The target is PTS sugar transporter subunit IIA from Lactobacillaceae.

Target sequence: MKDYETRDNLFRSICNELENKHVIKKNFVEQLEEREKVSSTAFGRVAIPHSLQMDALKTQGYIALSPKGIKWGDNENEVNLVFLLAVNKNNKSSYRNIFDDLSQIAVDPKNIVLLIHTKTYKEFIDKLASLL

Starting antibody Fv, with VH and VL each numbered sequentially: VH: EVKLHQSGAELVNPGASVKISCKAPGYLFGYPSTEWVKQRPGHGLEWIGEIFPFFGFINYNEKFKDKATFTADTSSNTAYMQLSSLTSDDSAVYYCAKLRDGYWGQGTTVTVSS VL: DIELTQSPSSMYASLGERVTITCKASQDVSIRLNWFQQKPGKSPKTLIYHATKLQDGVPSRFSGSGSGQDYSLIISSLEFEDMGIYYCLQRNSLPFTFGGGTKLELK

Here is the predicted structure of the unmutated complex.
Amino acid sequence: MKDYETRDNLFRSICNELENKHVIKKNFVEQLEEREKVSSTAFGRVAIPHSLQMDALKTQGYIALSPKGIKWGDNENEVNLVFLLAVNKNNKSSYRNIFDDLSQIAVDPKNIVLLIHTKTYKEFIDKLASLL
Amino acid sequence: EVKLHQSGAELVNPGASVKISCKAPGYLFGYPSTEWVKQRPGHGLEWIGEIFPFFGFINYNEKFKDKATFTADTSSNTAYMQLSSLTSDDSAVYYCAKLRDGYWGQGTTVTVSS
Amino acid sequence: DIELTQSPSSMYASLGERVTITCKASQDVSIRLNWFQQKPGKSPKTLIYHATKLQDGVPSRFSGSGSGQDYSLIISSLEFEDMGIYYCLQRNSLPFTFGGGTKLELK
């Protein structure tokens, strides 16, 4: 897992990787920034950055876990868990269910505590699935 | 218990519009969606659609896409549904809901005079 | 649209009786099936979500079961306050749809 100090560092690093994998278009970082200007996608210790356009080439999530915290924009909020979503809006039932499930996990601080104490990607994914 | 609070009953003329509000606690408003449901005796319950104010998208039931318009005001934690070109078929009780979490508003009765 | 068929449409039951209400979906709804109760003049109250999970504040006499297309709501021992209309709701595929309801009355 990479160590990110700020939201902007996280956006730049992840979007470069997703673009290289042909998941997103080049303007996705600008879309993420545009969405954050409307209101922060952070909710307590979790953030769910996404675009309003939902015009990614593929639907794919990227998970960042930072026990030390990531400074989330100018409001000095720190998040420990980021679900960055690239969404292709071809199937409304599918992507709305993803947002519905992730928001359910994010609103309960106990879920975040459980997830940040996992030690491997597999342990994290297994724990995440059990919370759904 | 968490409650969704809706605006009061409306008596309106045919052809007019009405706008129903639904206020939620701040921690609930953006997560999950706010959904809207129509209930008439003899016609059961119908899902009108949903708005995800935090994620910035809307899903309408196709039956209502030309009848209902959803908006939201994140500064006041309030979702809105506007019903346009009202007819007697639009007379019903309308609920806002967060159906995944099991929360329902108290309902808003809309009566379209004949 | 996914059609939900509830059975029975109405029933009478005695206090203490075990009551079972069924909901059959026209397609697989993958346990994204909720049950709620509505009393006359009142807003609905959710009882069960994800087919089997009891909503907070709902008495343990309520339970849900099922998968795929076939789901049941069970009241293990009927209480007076359980009178009302019961609905199933699928939240798997848009548009979300409701069952026609089951009216439960005291015998």

All structures and binding effects here are computed predictions, not laboratory measurements.

Q: With VH Phe55→Asn and VL Phe96→Tyr, which way does binding move?

A: Sharply downward, by prediction. VH Phe55 in CDR-H2 rests against target Ile48, His50 and Phe99, and VL Phe96 in CDR-L3 against target Arg96. The variant cannot be placed reliably. Small, polar Asn may suit that greasy patch poorly, but neither swap is tested alone.

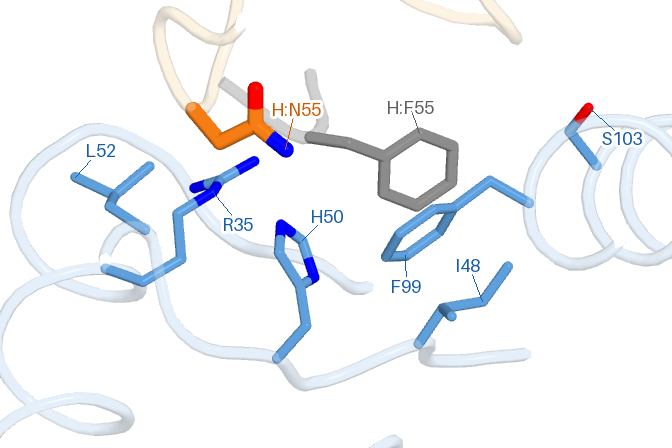
VH Phe55→Asn overlaid on the earlier pose near target Ile48, His50 and Phe99, with the old side chain gray, the new orange and the target blue. Throughout, dashed lines are the polar contacts of just the one model drawn; the description keeps to bonds found in a majority of the models.

Q: Gain, loss or no change from VH Arg100→Gln?

A: A predicted gain, making this the working design. In CDR-H3, Arg forms salt bridges with target Asp100 and Asp101. Gln gives these up but hydrogen-bonds to target Asp101 and Gln104, while VH Phe52 gains contact with target Phe99 and Asp100. The shorter, neutral side chain may let the neighboring loop sit closer.

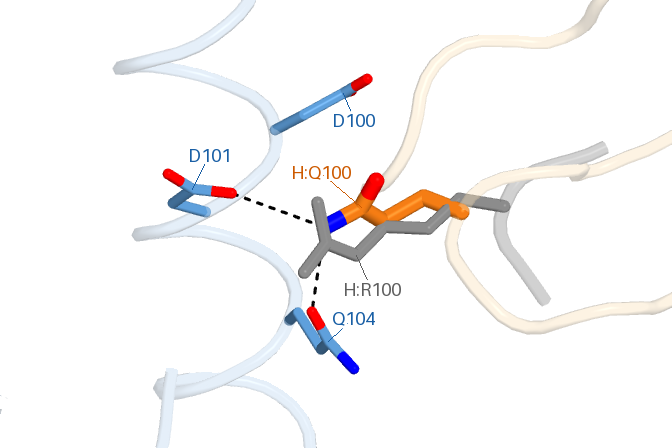
VH Arg100→Gln beside target Asp100, Asp101 and Gln104.

Q: How does VH Phe57→Leu with VL Leu94→Ile stack up against the working design?

A: Ahead of it in the prediction, so both swaps carry forward. VH Leu57 loses target Met54 but still meets Tyr95, Arg96 and Phe99. VL Ile94 stays against target Lys92 and Arg96, keeping the backbone hydrogen bond to Ser93. New backbone hydrogen bonds to target Asp100 and Gln104 suggest better seating, though neither swap can be singled out.

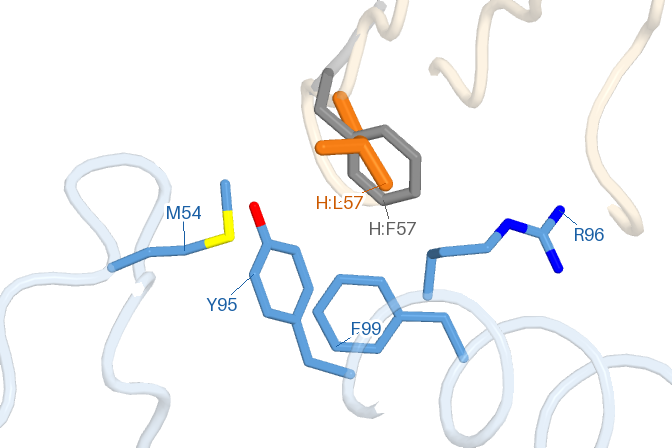
VH Phe57→Leu among target Met54, Tyr95, Arg96 and Phe99.

Q: Do VH Ser33→Lys, VH Phe55→Tyr and VL Lys53→Ile strengthen or weaken the complex?

A: They are predicted to weaken it greatly. VH Lys33 pairs with target Asp100 but puts positive charge beside Arg96, which Ser had hydrogen-bonded. VH Tyr55 bonds to target Ser103 but loses Ile48 and Leu85. VL Ile53 cannot make Lys's hydrogen bond to the target Leu132 backbone. Any of these could contribute.

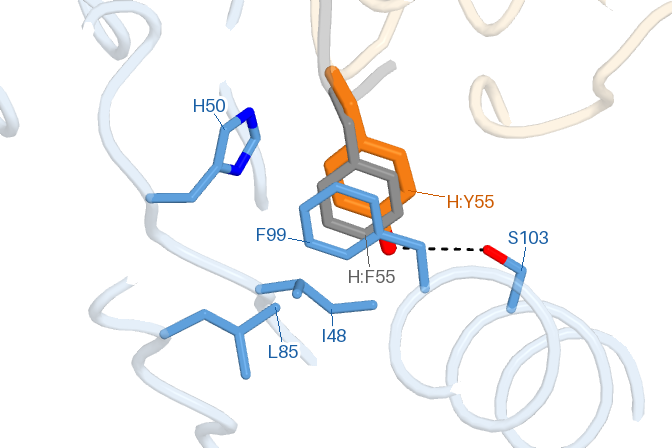
VH Phe55→Tyr near target Ile48, His50, Leu85, Phe99 and Ser103.

Q: Keep, cut or indifferent on VH Phe52→Arg?

A: Cut; predicted binding is far worse. Phe lies against target Phe99 and Asp100, whereas the Arg variant finds no dependable pose. Replacing a ring with a positive charge near target Arg96 is a plausible cause.

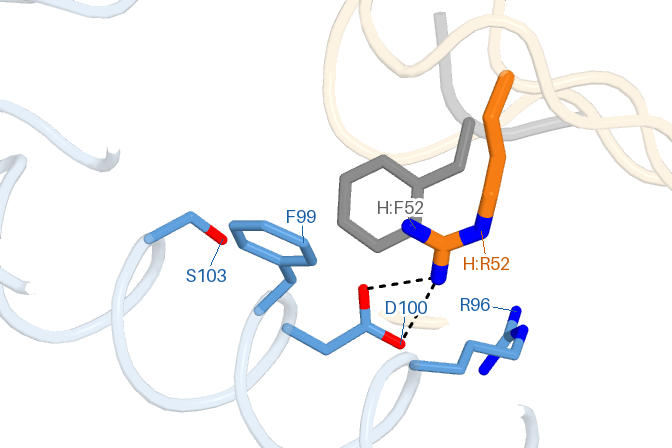
VH Phe52→Arg near target Arg96, Phe99, Asp100 and Ser103.

Q: In which direction does VH Tyr31→Leu with VH Phe52→Arg take binding?

A: Downward in the model. Here VH Arg52 forms a salt bridge with target Asp100 but sits near the like-charged Arg96, and VH Ser33 loses its bonds to both. VH Leu31 in CDR-H1 trades target Phe43 and Val107 for Ile48. The salt bridge apparently cannot offset the disruption.

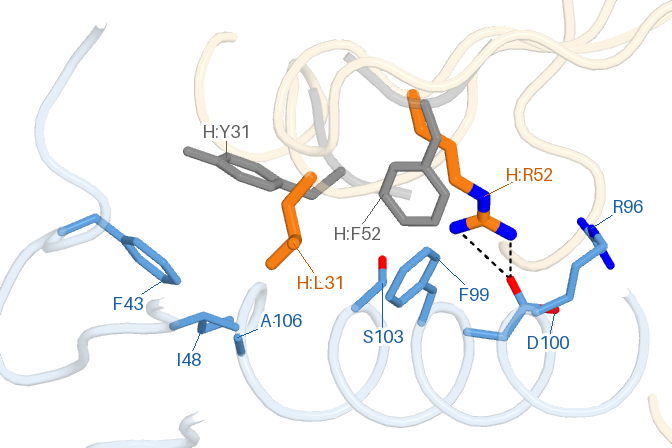
VH Tyr31→Leu and Phe52→Arg near target Phe43, Ile48, Arg96 and Asp100.

Q: Is VH Tyr31→Leu with VH Ser33→His and VL Ser30→Lys a gain, a loss or no change?

A: A computed gain, and all three join the working design. VH Leu31 now covers target Phe43, Ser103 and Val107, as Tyr did. VH His33 gives up Ser's hydrogen bonds and only grazes target Arg96 and Asp100, while VL position 30 still makes no lasting contact. A new salt bridge from VH Lys98 to target Asp100 may help, but the responsible swap is unknown.

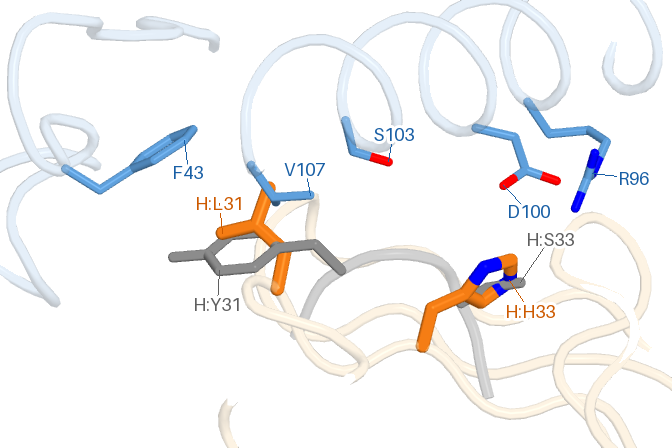
VH Tyr31→Leu and Ser33→His near target Phe43, Arg96, Asp100, Ser103 and Val107.

Q: Where does VH Leu57→Gln stand against the working design?

A: Behind it on predicted binding. Leu lies against target Tyr95 and Arg96; Gln shifts to Met54 and Phe99, and the VH Lys98 salt bridge disappears. This largely nonpolar surface seems to prefer a hydrophobic partner.

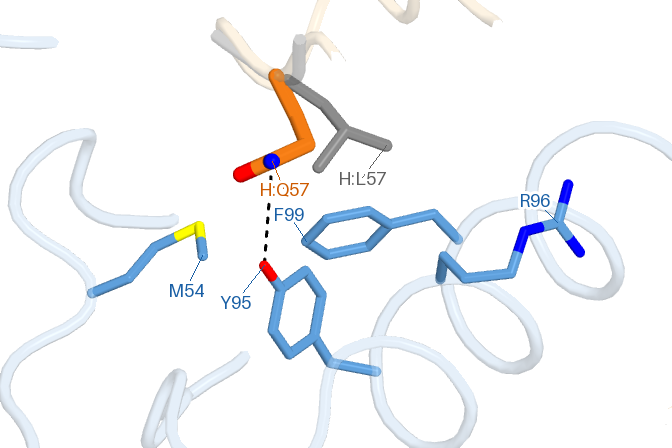
VH Leu57→Gln among target Met54, Tyr95, Arg96 and Phe99.

Q: Is the complex stronger or weaker with VH Glu50→Arg, Phe54→Gly and Phe55→Asn?

A: Much weaker, by prediction, with no trustworthy pose. VH Glu50 normally pairs with target Arg96, which Arg would be expected to repel. The swaps also strip away the rings covering target Thr41, Phe43, Ile48, His50 and Phe99.

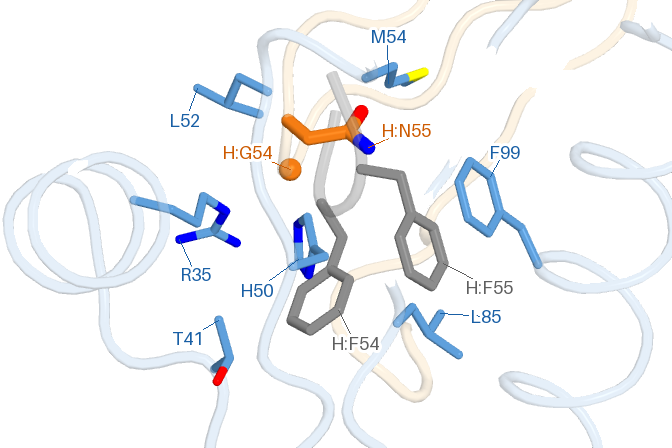
VH Phe54→Gly and Phe55→Asn overlaid on the earlier pose near target Arg35, Thr41, His50 and Phe99.

Q: What is the call on VH Glu50→Tyr, Phe54→Asn and Phe55→Ile: keep, cut or indifferent?

A: Cut; modelled binding falls steeply, and the pose is again uncertain. Tyr cannot replace the salt bridge to target Arg96, and Asn and Ile lack the broad rings that cover the patch around target Ile48. The separate costs are unknown.

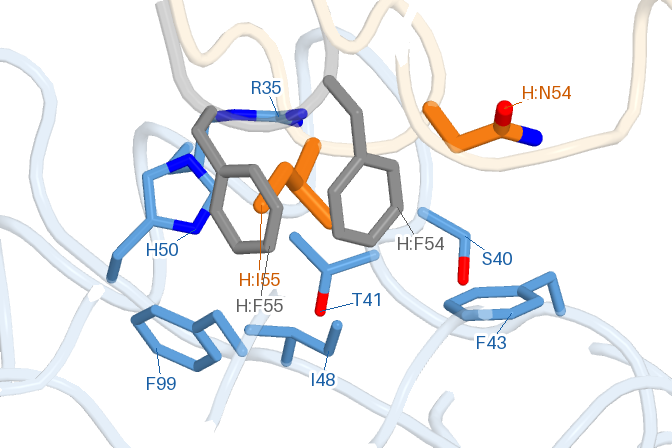
VH Phe54→Asn and Phe55→Ile near target Phe43, Ile48, His50 and Phe99.

Q: Which way does binding go with VH Phe55→Leu, Gly56→Ala and Leu57→Pro?

A: Far downward in the prediction. VH Leu55 keeps target His50 and Phe99 but misses Ile48. VH Ala56, like Gly, only brushes target Leu52. VH Pro57 loses target Tyr95 and Arg96 and may distort CDR-H2. Staying nonpolar appears insufficient in this loop.

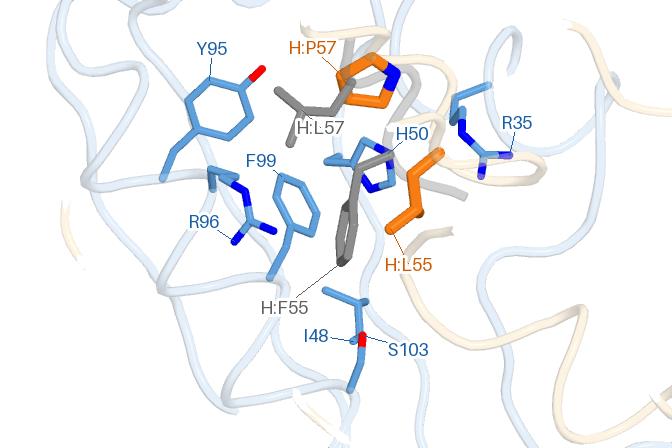
VH Phe55→Leu and Leu57→Pro near target Ile48, His50, Tyr95, Arg96 and Phe99.

Q: Gain, loss or no change from VH Phe55→Gln with VH Gln100→Arg?

A: A large predicted loss. VH Gln55 hydrogen-bonds to target Ser103 but loses Ile48. VH Arg100 restores a salt bridge to target Asp101 while dropping the hydrogen bond to Gln104. Arg has already fared worse than Gln here, so both swaps may contribute.

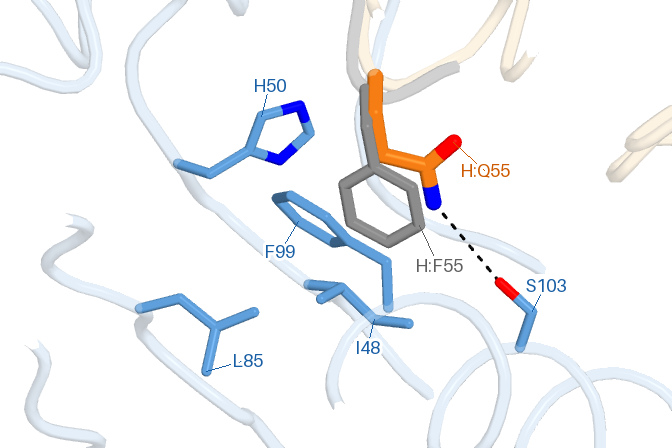
VH Phe55→Gln near target Ile48, His50, Phe99 and Ser103.

Q: How does VH Phe54→Ile compare with the working design?

A: Far behind in computed binding. The backbone hydrogen bonds to target Arg35 and His50 survive, but Ile packs only against Phe43, losing Thr41, Ile48 and His50. The VH Lys98 salt bridge also goes. This lone swap suggests that the ring's size and flat shape matter.

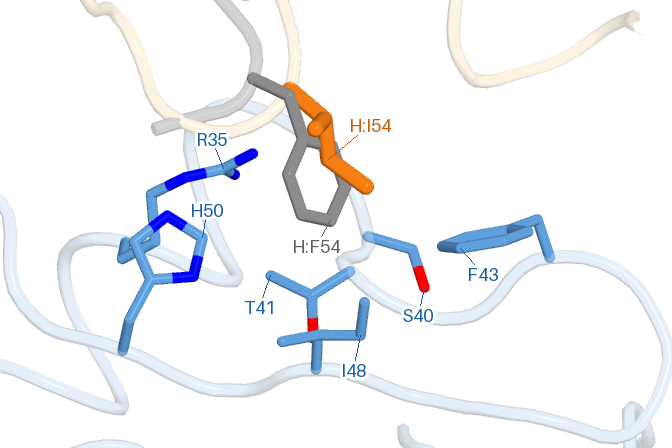
VH Phe54→Ile near target Arg35, Thr41, Phe43, Ile48 and His50.

Q: Do VH Leu31→Trp, Glu35→Gly and Gly56→Glu strengthen or weaken the complex?

A: They weaken it in the model. VH Gly35 removes a negative charge near target Asp100, and VH Glu56 settles against target Leu52. However, VH Trp31, perhaps too bulky, loses target Phe43, Ser103 and Val107, which may outweigh any benefit.

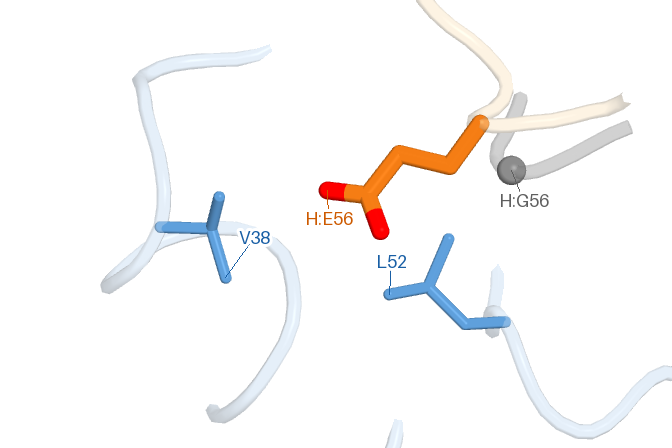
VH Gly56→Glu beside target Val38 and Leu52.

Q: Keep, cut or indifferent on VH Phe55→Gln, Gly56→Leu and Gln100→Asn?

A: Cut; predicted binding is much poorer. VH Leu56 reaches target Arg35, Val38 and Leu52, but VH Gln55 loses target Ile48 and VH Phe54 slips off Thr41 and Ile48. Shorter VH Asn100 hydrogen-bonds to target Asp100 instead of Asp101. The added contacts seem a poor trade for the central packing.

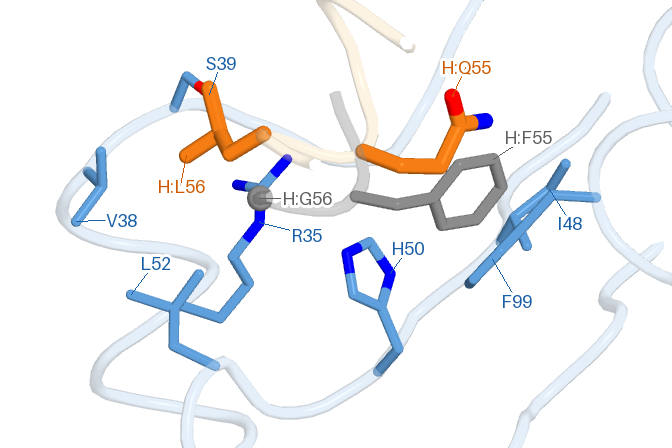
VH Phe55→Gln and Gly56→Leu near target Arg35, Val38, Ile48, His50 and Leu52.

Q: In which direction do VH Phe54→Leu and VL Phe96→Ala move binding?

A: Steeply downward, by prediction. VH Leu54 keeps target Phe43 and Ile48 but loses Thr41 and His50, while VL Ala96 no longer reaches target Arg96. A new salt bridge from VH Glu35 to that arginine apparently cannot make up for the missing rings.

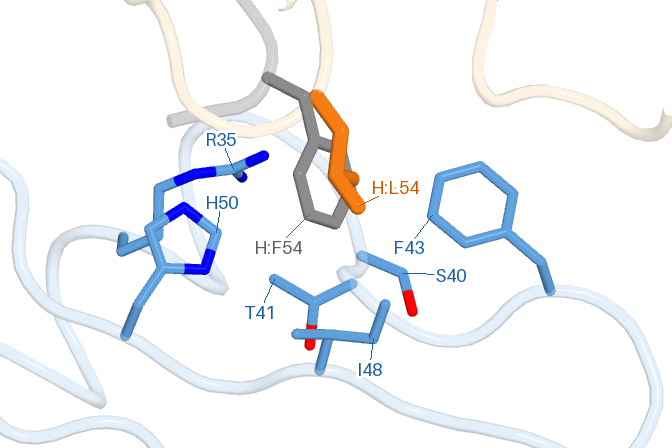
VH Phe54→Leu near target Arg35, Thr41, Phe43, Ile48 and His50.

The best design carries VH Tyr31→Leu, Ser33→His, Phe57→Leu and Arg100→Gln, plus VL Ser30→Lys and Leu94→Ile. It is predicted to bind far better than the start, with a confidently modelled interface.

Final sequence: VH: EVKLHQSGAELVNPGASVKISCKAPGYLFGLPHTEWVKQRPGHGLEWIGEIFPFFGLINYNEKFKDKATFTADTSSNTAYMQLSSLTSDDSAVYYCAKLQDGYWGQGTTVTVSS VL: DIELTQSPSSMYASLGERVTITCKASQDVKIRLNWFQQKPGKSPKTLIYHATKLQDGVPSRFSGSGSGQDYSLIISSLEFEDMGIYYCLQRNSIPFTFGGGTKLELK

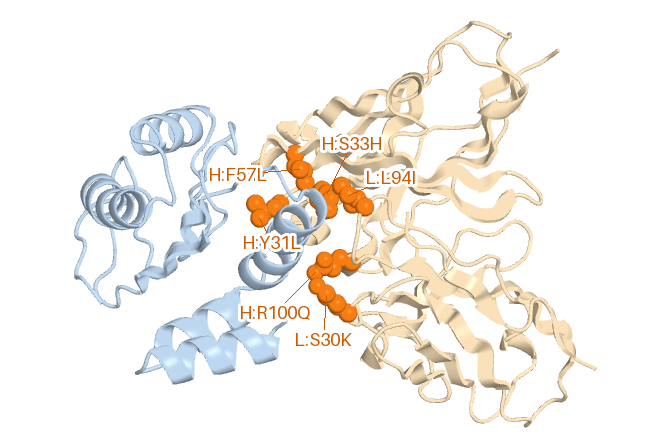
The whole final complex, with the target pale blue, the binder pale orange and side chains that differ from the start as orange spheres.

The predictions favor Phe at VH 52, 54 and 55, covering the target surface around Phe43, Ile48, His50 and Phe99. The evidence is most direct at 52 and 54, since 55 only changes alongside other swaps. Leu suits VH 57 against target Tyr95 and fits VH 31 against target Phe43 and Val107.

Around target Arg96, the favored design holds acidic VH Glu50 and nonpolar VL Ile94 and Phe96. VH Lys98, VL Arg91 and VL Arg32 supply positive charge for target Asp100 and Asp101, while VH 100 does better as neutral Gln than as Arg.

The predictions argue against adding positive charge beside target Arg96, putting a polar side chain at VH 57, or trading the rings at VH 54 and 55 for smaller or more polar groups, even when a new hydrogen bond or salt bridge appears.